# A minibinder against a Streptomyces 3'-5' exonuclease

The target was a 3'-5' exonuclease from an unclassified Streptomyces, possibly a single domain of it.

Target sequence: MKPDHARFLNVIDVEATCWEFDAPEGQVSEIIEIGLCVVDVETRERTARDRILVRPGTSRVSDFCHRLTGLSQEEVDGGVDFRTACATLAERHRGASRRWASWGDYDRKQFQRQCSGADVPYPFAPRHINAKAVFSEAHGLKSRPGMARALRRVGLPLEGRHHNGADDAWNIGALVLHLIDHGSWPGRRT

Starting binder sequence: MKYDLDDFRKALGIEKDEHRDVLAVLKGSESLRRIAAAETFEEALSIFASFVKNYRKTRGLDD

Structure prediction before any mutation:
């Protein structure tokens, strides 16, 4: 039996406030939804999923953001603040001790920016795995496909709604399991 | 509108699946209103290209 930090992998997908053009004065992009899927690398299963709505501190959900994410201002206003969201990731999902991954680098960069800017403890282990990069290398691809195209390439279904953070994290979890079974998932060393 | 959105897809070499997703976000946008008001195809295409660039950046498709 592997210990928790070697057995479980946290797969993350976020949505954040965004704009068609420049952000309005006084507003910066902020996480408003965190999707999480826990992958058990020992049993090779997706064993948990979570969705955390996050109340933005200074920004609002623009019409463009709403069209892109499906999230409304009313929904995100009911979320927890960013510090509480990070504490939840660290405590409920052992975020600082487990390995973690996302589809690309956007999620890592957003958390790094917001944690630094708000003086919030970073909720993850320092090493991040870019599952998109791992997938592209494993399959000898010249370009890095988005999640939906990656699912189609390997014959996996898209479950739920694309561009919903929790559903996306779940689908990325399926791609991670594919990479583990393919023998391409990085070991505990970087 | 005097511009065919599919001509923009062809001009920029955008895959059909991505184009469909882009159009869903473009609908109702200020960019679409500006495209409809553009006097030339080149002006309209420039506005559309800027929208696609922002769309890709926001989706993390340009990492």
């Amino acid at each position: 039996m592997k210990p928790d930090h070697a057995r479980f992998l946290n797969v993350i997908d976020v949505e954040a406030t965004c704009w068609e053009f420049d952000a309005p004065e006084g507003q910066v992009s902020e996480i408003i939804e965190i999707g999480l899927c826990v992958v058990d690398v020992e049993t090779r299963e997706r064993t948990a999923r979570d969705r955390i709505l996050v109340r933005p501190g200074t920004s609002r959900v623009s019409d463009f953001c709403h069209r892109l994410t499906g999230l409304s201002q009313e929904e995100v206003d009911g979320g927890v603040d960013f510090r509480t969201a990070c504490a939840t990731l660290a405590e409920r999902h052992r975020g600082a001790s487990r390995r973690w991954a996302s589809w690309g680098d956007y999620d890592r960069k957003q958390f790094q920016r917001q944690c630094s800017g708000a003086d919030v403890p970073y909720p993850f282990a320092p090493r991040h795995i870019n599952a998109k990069a791992v997938f592209s290398e494993a399959h000898g691809l010249k370009s890095r496909p988005g999640m939906a195209r990656a699912l189609r390439r390997v014959g996996l279904p898209l479950e739920g709604r694309h561009h919903n953070g929790a559903d996306d994290a779940w689908n990325i979890g399926a791609l991670v399991l594919h990479l583990i079974d393919h023998g391409s998932w990085p070991g505990r060393r970087t | 509108m005097k511009y065919d959105l599919d001509d923009f897809r062809k001009a920029l070499g955008i895959e059909k699946d991505e184009h469909r997703d882009v159009l869903a976000v473009l609908k109702g946008s200020e960019s679409l209103r500006r495209i409809a008001a553009a006097e030339t195809f080149e002006e309209a295409l420039s506005i559309f290209a800027s929208f696609v660039k922002n769309y890709r950046k926001t989706r993390g498709l340009d990492d």

All structures and changes in binding described here were computed, not measured.

## The target's C18–F21 loop

The first step, D17Y/S31K/T58V, made the design a far poorer predicted binder than the starting sequence, which served as the reference. The binder's D17 had formed a salt bridge with the target's R152, its S31 had hydrogen-bonded to the target's E20, and its T58 had rested against the target's C18 and L68. The variant could not be placed reliably on the target, so its contacts were unknown. Tyrosine removed the charge needed for the salt bridge, lysine was much longer than serine, and valine lacked threonine's hydroxyl, but no single substitution could be blamed.

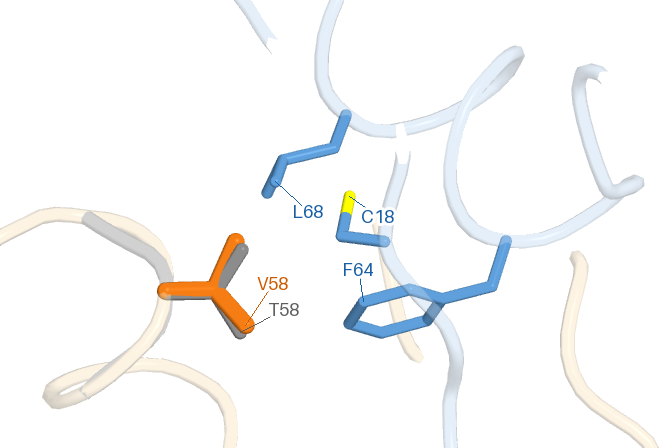
T58V is shown near the target's C18, F64 and L68, with the variant laid onto the earlier design's pose, the old side chain gray, the new one orange and target residues blue. Here and below, any dashes link polar atoms that lie close in one sampled model; the text counts only contacts that most of the models share.

Under N54S, the predicted interface became much weaker. N54, in the binder's fourth helix, had hydrogen-bonded to the backbone of the target's W19 and E20. Serine kept the bond to E20 but lost the one to W19, and a new contact between the binder's D63 and the target's R144 did not compensate. The likely reading was that serine was too short to reach W19, and that this bond mattered.

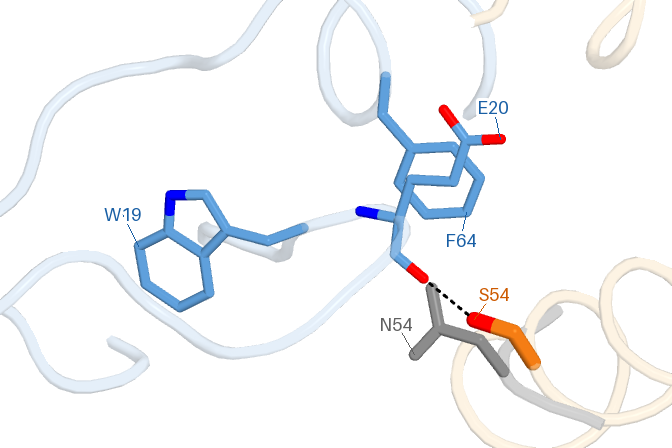
N54S is shown with the target's W19, E20 and F64.

Variant V25D/R34F/N54R behaved in the prediction as a severely compromised binder. In the reference, the binder's V25 lay against the target's F64 and L68 and made a backbone hydrogen bond to R67, while the binder's R34 leaned on the target's F21. No trustworthy complex emerged for the variant. Aspartate would have brought a charge to a hydrophobic patch, and arginine might have been too long for the place N54 occupied beside the target's loop. The effect of phenylalanine at 34 could not be separated from either.

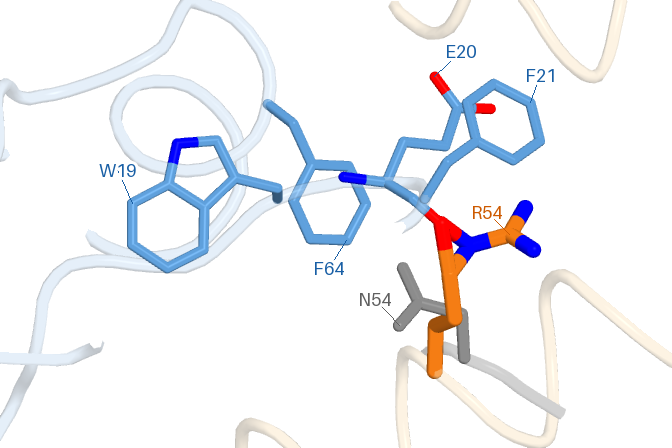
N54R is shown with the target's W19, E20, F21 and F64.

## The target's F64–L68 surface and its neighbours

Relative to the reference, K27N/E30Q/R59M gave a much poorer binder in the model. The binder's loop residue K27 had made a backbone hydrogen bond to the target's R67, which asparagine only grazed. Glutamine at 30 preserved the backbone bond to the target's E20 and the packing against F21. Methionine at 59 still lay against the target's L68 and H163, but lost the hydrogen bonds that arginine had made to the L68 backbone and to H163. Packing thus survived at 59 while polar contacts went both there and at 27, which suggested that those bonds mattered, without showing which mattered more.

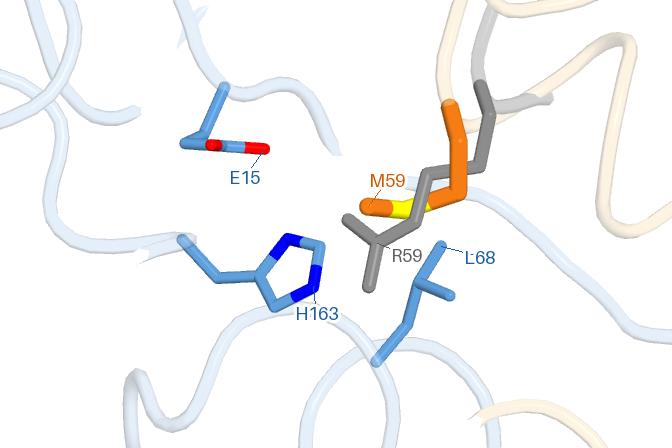
R59M is shown with the target's E15, L68 and H163.

With V25D/F51H/N54W, the computed interface weakened greatly. The binder's F51 had lain against the target's E20 and F64, sharing the latter with V25. The variant's position on the target was too uncertain to read contacts from. Aspartate and histidine both made the surface facing F64 more polar, and tryptophan put a bulky ring where a small amide had bonded to the target's backbone. Any of these could have been responsible.

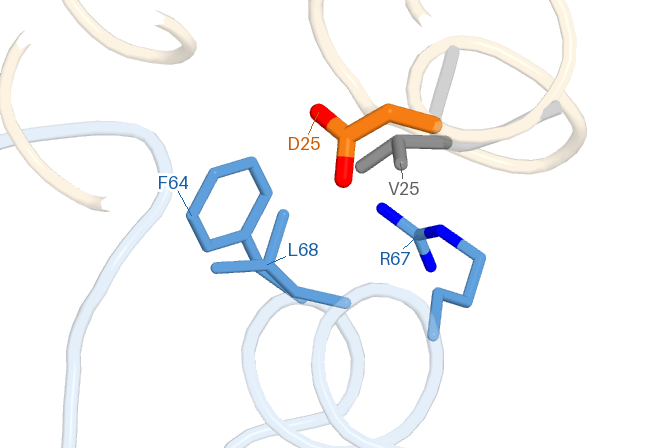
V25D is shown near the target's F64, R67 and L68, with the variant laid onto the earlier design's pose.

Variant E18H/E30P/F51M came out as a badly compromised predicted binder. The binder's E18 had only brushed the target's R149, whereas E30 and F51 both engaged the target's E20. Again there was no dependable binding mode. Proline has no backbone NH to donate and might have disturbed the bond made at 30, in the binder's third helix, while methionine could not supply the flat ring of F51. These explanations were plausible, but neither was tested alone here.

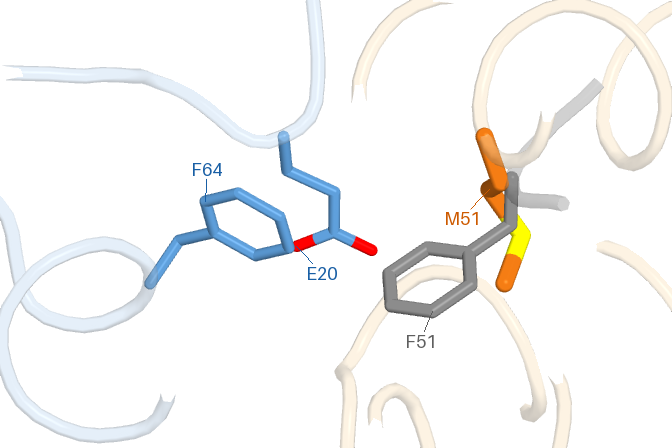
F51M is shown with the target's E20 and F64.

## The binder's second helix and the following loop

A24P made the design a better predicted binder than the reference. A24, in the binder's second helix, had no consistent contact with the target, and proline only just reached the target's R67. Further away, the binder's D17 gained a salt bridge with the target's R149. Since proline restricts the backbone, it may have adjusted this helix in a way that favored the new charge pair; its own contact was too slight to explain much. A24P was carried forward, and this variant became the reference.

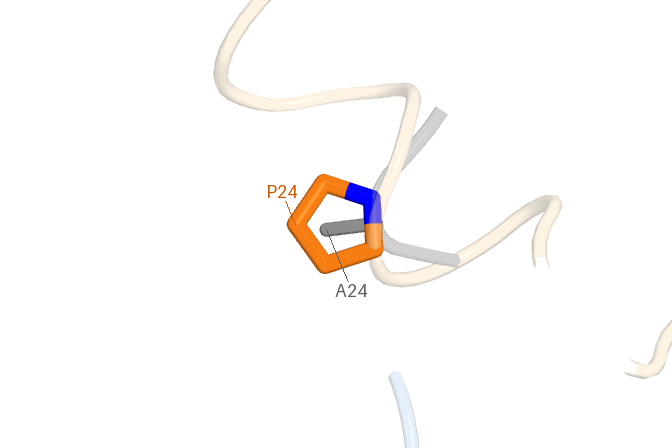
A24P is shown with no target residue close enough to be drawn.

Under K27R, the predicted interface became neither stronger nor weaker. In the new reference, the binder's K27 made only glancing contact with the target's R67, and arginine restored the backbone hydrogen bond. That bond brought no clear gain, so it was probably not decisive by itself, and either long, basic side chain seemed acceptable in this loop. The reference kept its lysine.

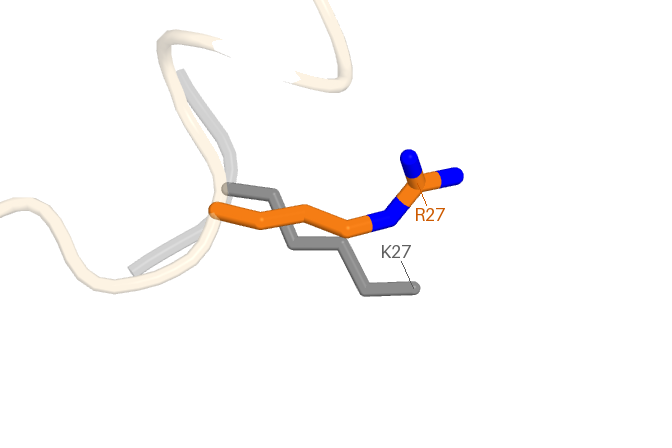
K27R is shown with no target residue near enough to appear.

## The target's E20 and the surrounding surface

Variant F51L behaved in the model as a greatly compromised binder. The ring of the binder's F51 had rested on the target's E20 and F64, and with leucine the complex could no longer be modelled with confidence. This single substitution showed that hydrophobic character alone was not enough. The size and flat face of phenylalanine were probably needed, a reading that also fitted the earlier variants carrying histidine or methionine there.

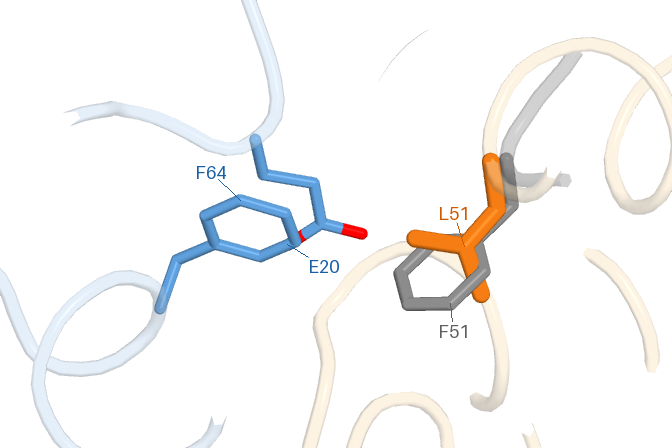
F51L is shown with the target's E20 and F64.

Compared with the reference, S31D produced a far poorer predicted binder. S31, in the binder's third helix, had bonded to the target's E20 through both its backbone and its side chain. The aspartate variant found no reliable placement. It had exchanged a small hydrogen-bond donor for a larger, negatively charged group beside a glutamate, so repulsion and crowding were both likely.

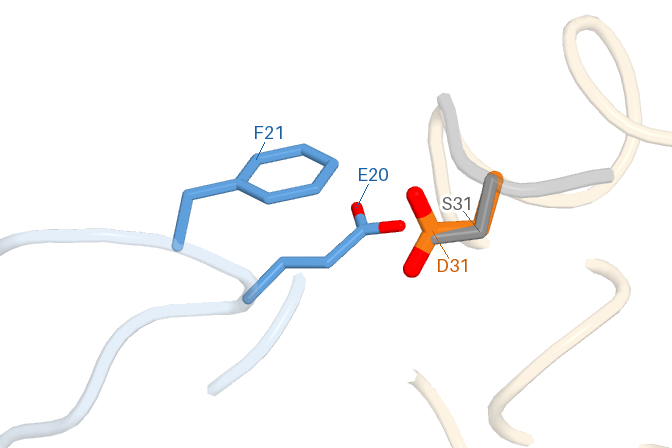
S31D is shown near the target's E20 and F21, with the variant laid onto the earlier design's pose.

Under E18Q/R34Q/R59V, the modelled interface became far weaker. In this reference, the binder's E18 and R34 made only marginal contact with the target's R149 and F21, respectively, while R59 packed against and hydrogen-bonded to the target's L68 and H163. The variant's arrangement on the target remained unresolved. Valine had neither the reach nor the donors of arginine, making it the leading suspect, although the accompanying substitutions prevented a firm assignment.

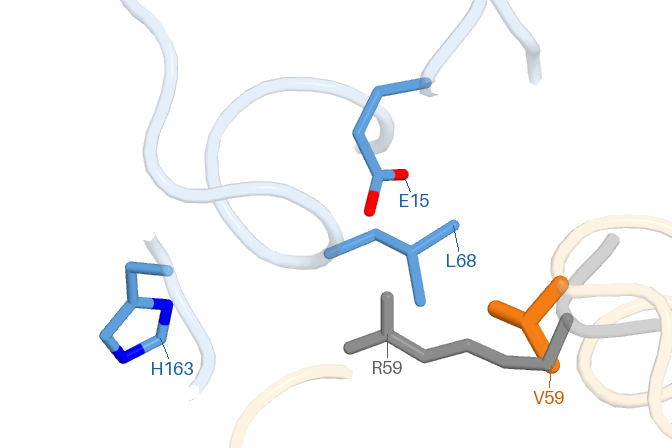
R59V is shown with the target's E15, L68 and H163.

Variant E39K was predicted to bind about as well as the reference. Position 39 lay in a loop of the binder, and neither glutamate nor lysine made lasting contact with the target, which presumably explained why even a charge reversal was tolerated. The substitution was not kept.

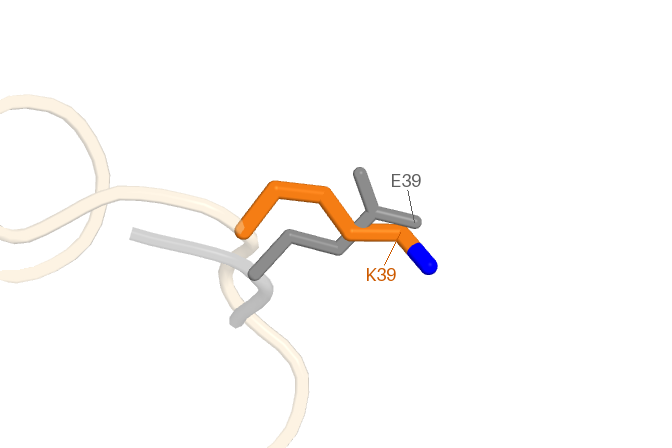
E39K is shown with no target residue within drawing range.

S31N left the design a much poorer predicted binder than the reference. Asparagine kept the hydrogen bonds that serine had made to the target's E20, and added packing against E20 and F21. Elsewhere, however, the binder's V25 lost its packing against the target's R67. The local contacts did not explain so large a loss, but the bigger side chain may have nudged the binder out of register. With the lysine and aspartate variants, this suggested that small size mattered at 31 as well as hydrogen bonding.

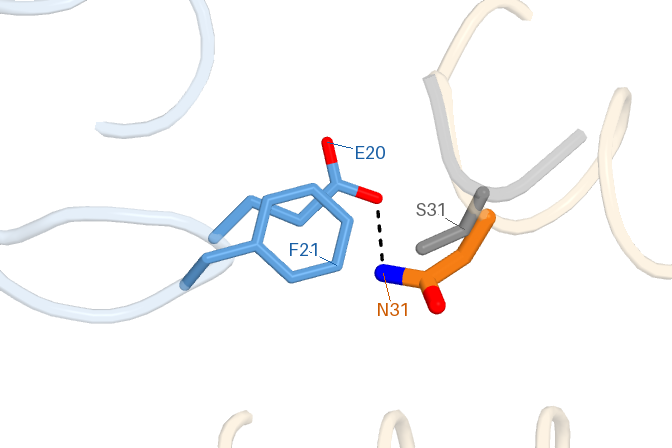
S31N is shown with the target's E20 and F21.

## The binder's fourth helix and tail

With K27R/N54Q/T58S, the predicted interface became stronger. The binder's R27 again made the backbone hydrogen bond to the target's R67. Glutamine at 54 kept the bond to the target's W19 backbone and traded the bond to E20 for packing against it. Serine at 58 stayed against the target's C18 but contacted F64 in place of L68. In the binder's tail, G60 lost its backbone bond to the target's K132, while D63 gained packing against the target's G104 and D105 and a hydrogen bond to the Y106 backbone.

Since K27R alone had made no clear difference, the gain probably involved 54, 58 or the combination, perhaps by reseating the helix and tail. Glutamine also kept the very bond that serine at 54 had lost, supporting the importance of W19. All three substitutions were carried forward into the new reference.

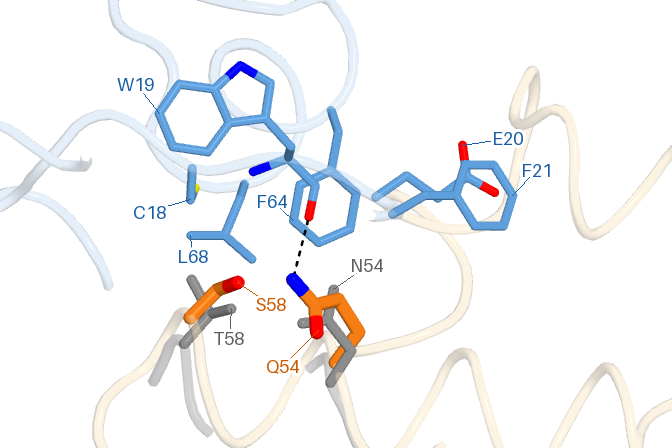
T58S and N54Q are shown with the target's C18, W19, E20, F21, F64 and L68.

Variant D21T/E30P/D63R behaved as a severely compromised binder in the prediction. The binder's D21 had scarcely reached the target's H162, and E30 had held its contacts with the target's E20 and F21. The binder's terminal D63 had been closely engaged with the target, packing along G104–Y106, bonding to the backbone of D105 and Y106, and making a salt bridge with K132 and a backbone bond to R144. No credible complex was obtained for the variant. Arginine would have put a positive charge beside K132, but proline at 30 had also appeared in an earlier heavy loss, so the cause remained open. The reference was unchanged.

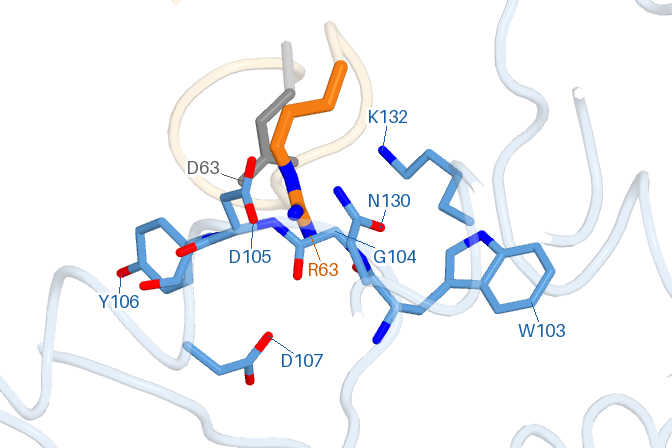
D63R is shown near the target's W103, G104, D105, Y106, D107, N130 and K132, with the variant laid onto the earlier design's pose.

## What the target wants from a binder

The best design carried A24P/K27R/N54Q/T58S. It was predicted to bind far better than the starting design, and its interface was modelled with confidence.

Final binder sequence: MKYDLDDFRKALGIEKDEHRDVLPVLRGSESLRRIAAAETFEEALSIFASFVKQYRKSRGLDD

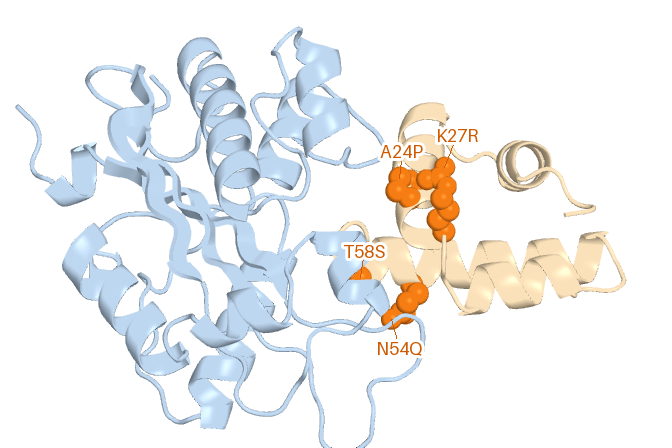
The whole final complex is shown with the target pale blue, the binder pale orange and the side chains that differ from the start as orange spheres.

The predictions favored a close fit to the target's C18–F21 loop and F64–L68 surface. Single substitutions gave the clearest evidence: the binder needed a small hydroxyl at 31 to meet the target's E20, a phenylalanine ring at 51 against E20 and F64, and, at 54, apparently an amide able to reach the W19 backbone. Proline at the binder's 24 helped, probably indirectly. Glutamine at 54 and serine at 58 were favored as part of a combination, while the binder's 27 accepted lysine or arginine and 39 tolerated either charge.

With less certainty, the predictions favored a hydrophobic residue at the binder's 25 against the target's F64 and L68, and arginine at 59 to bond with L68 and H163. They also favored acidic residues at the binder's 17, facing the target's R149 and R152, and at 63, facing K132. The substitutions most clearly to avoid in the binder were larger or acidic residues at 31, leucine at 51 and serine at 54. Aspartate at 25, proline at 30 and loss of arginine at 59 were also suspect, although each appeared only alongside other substitutions.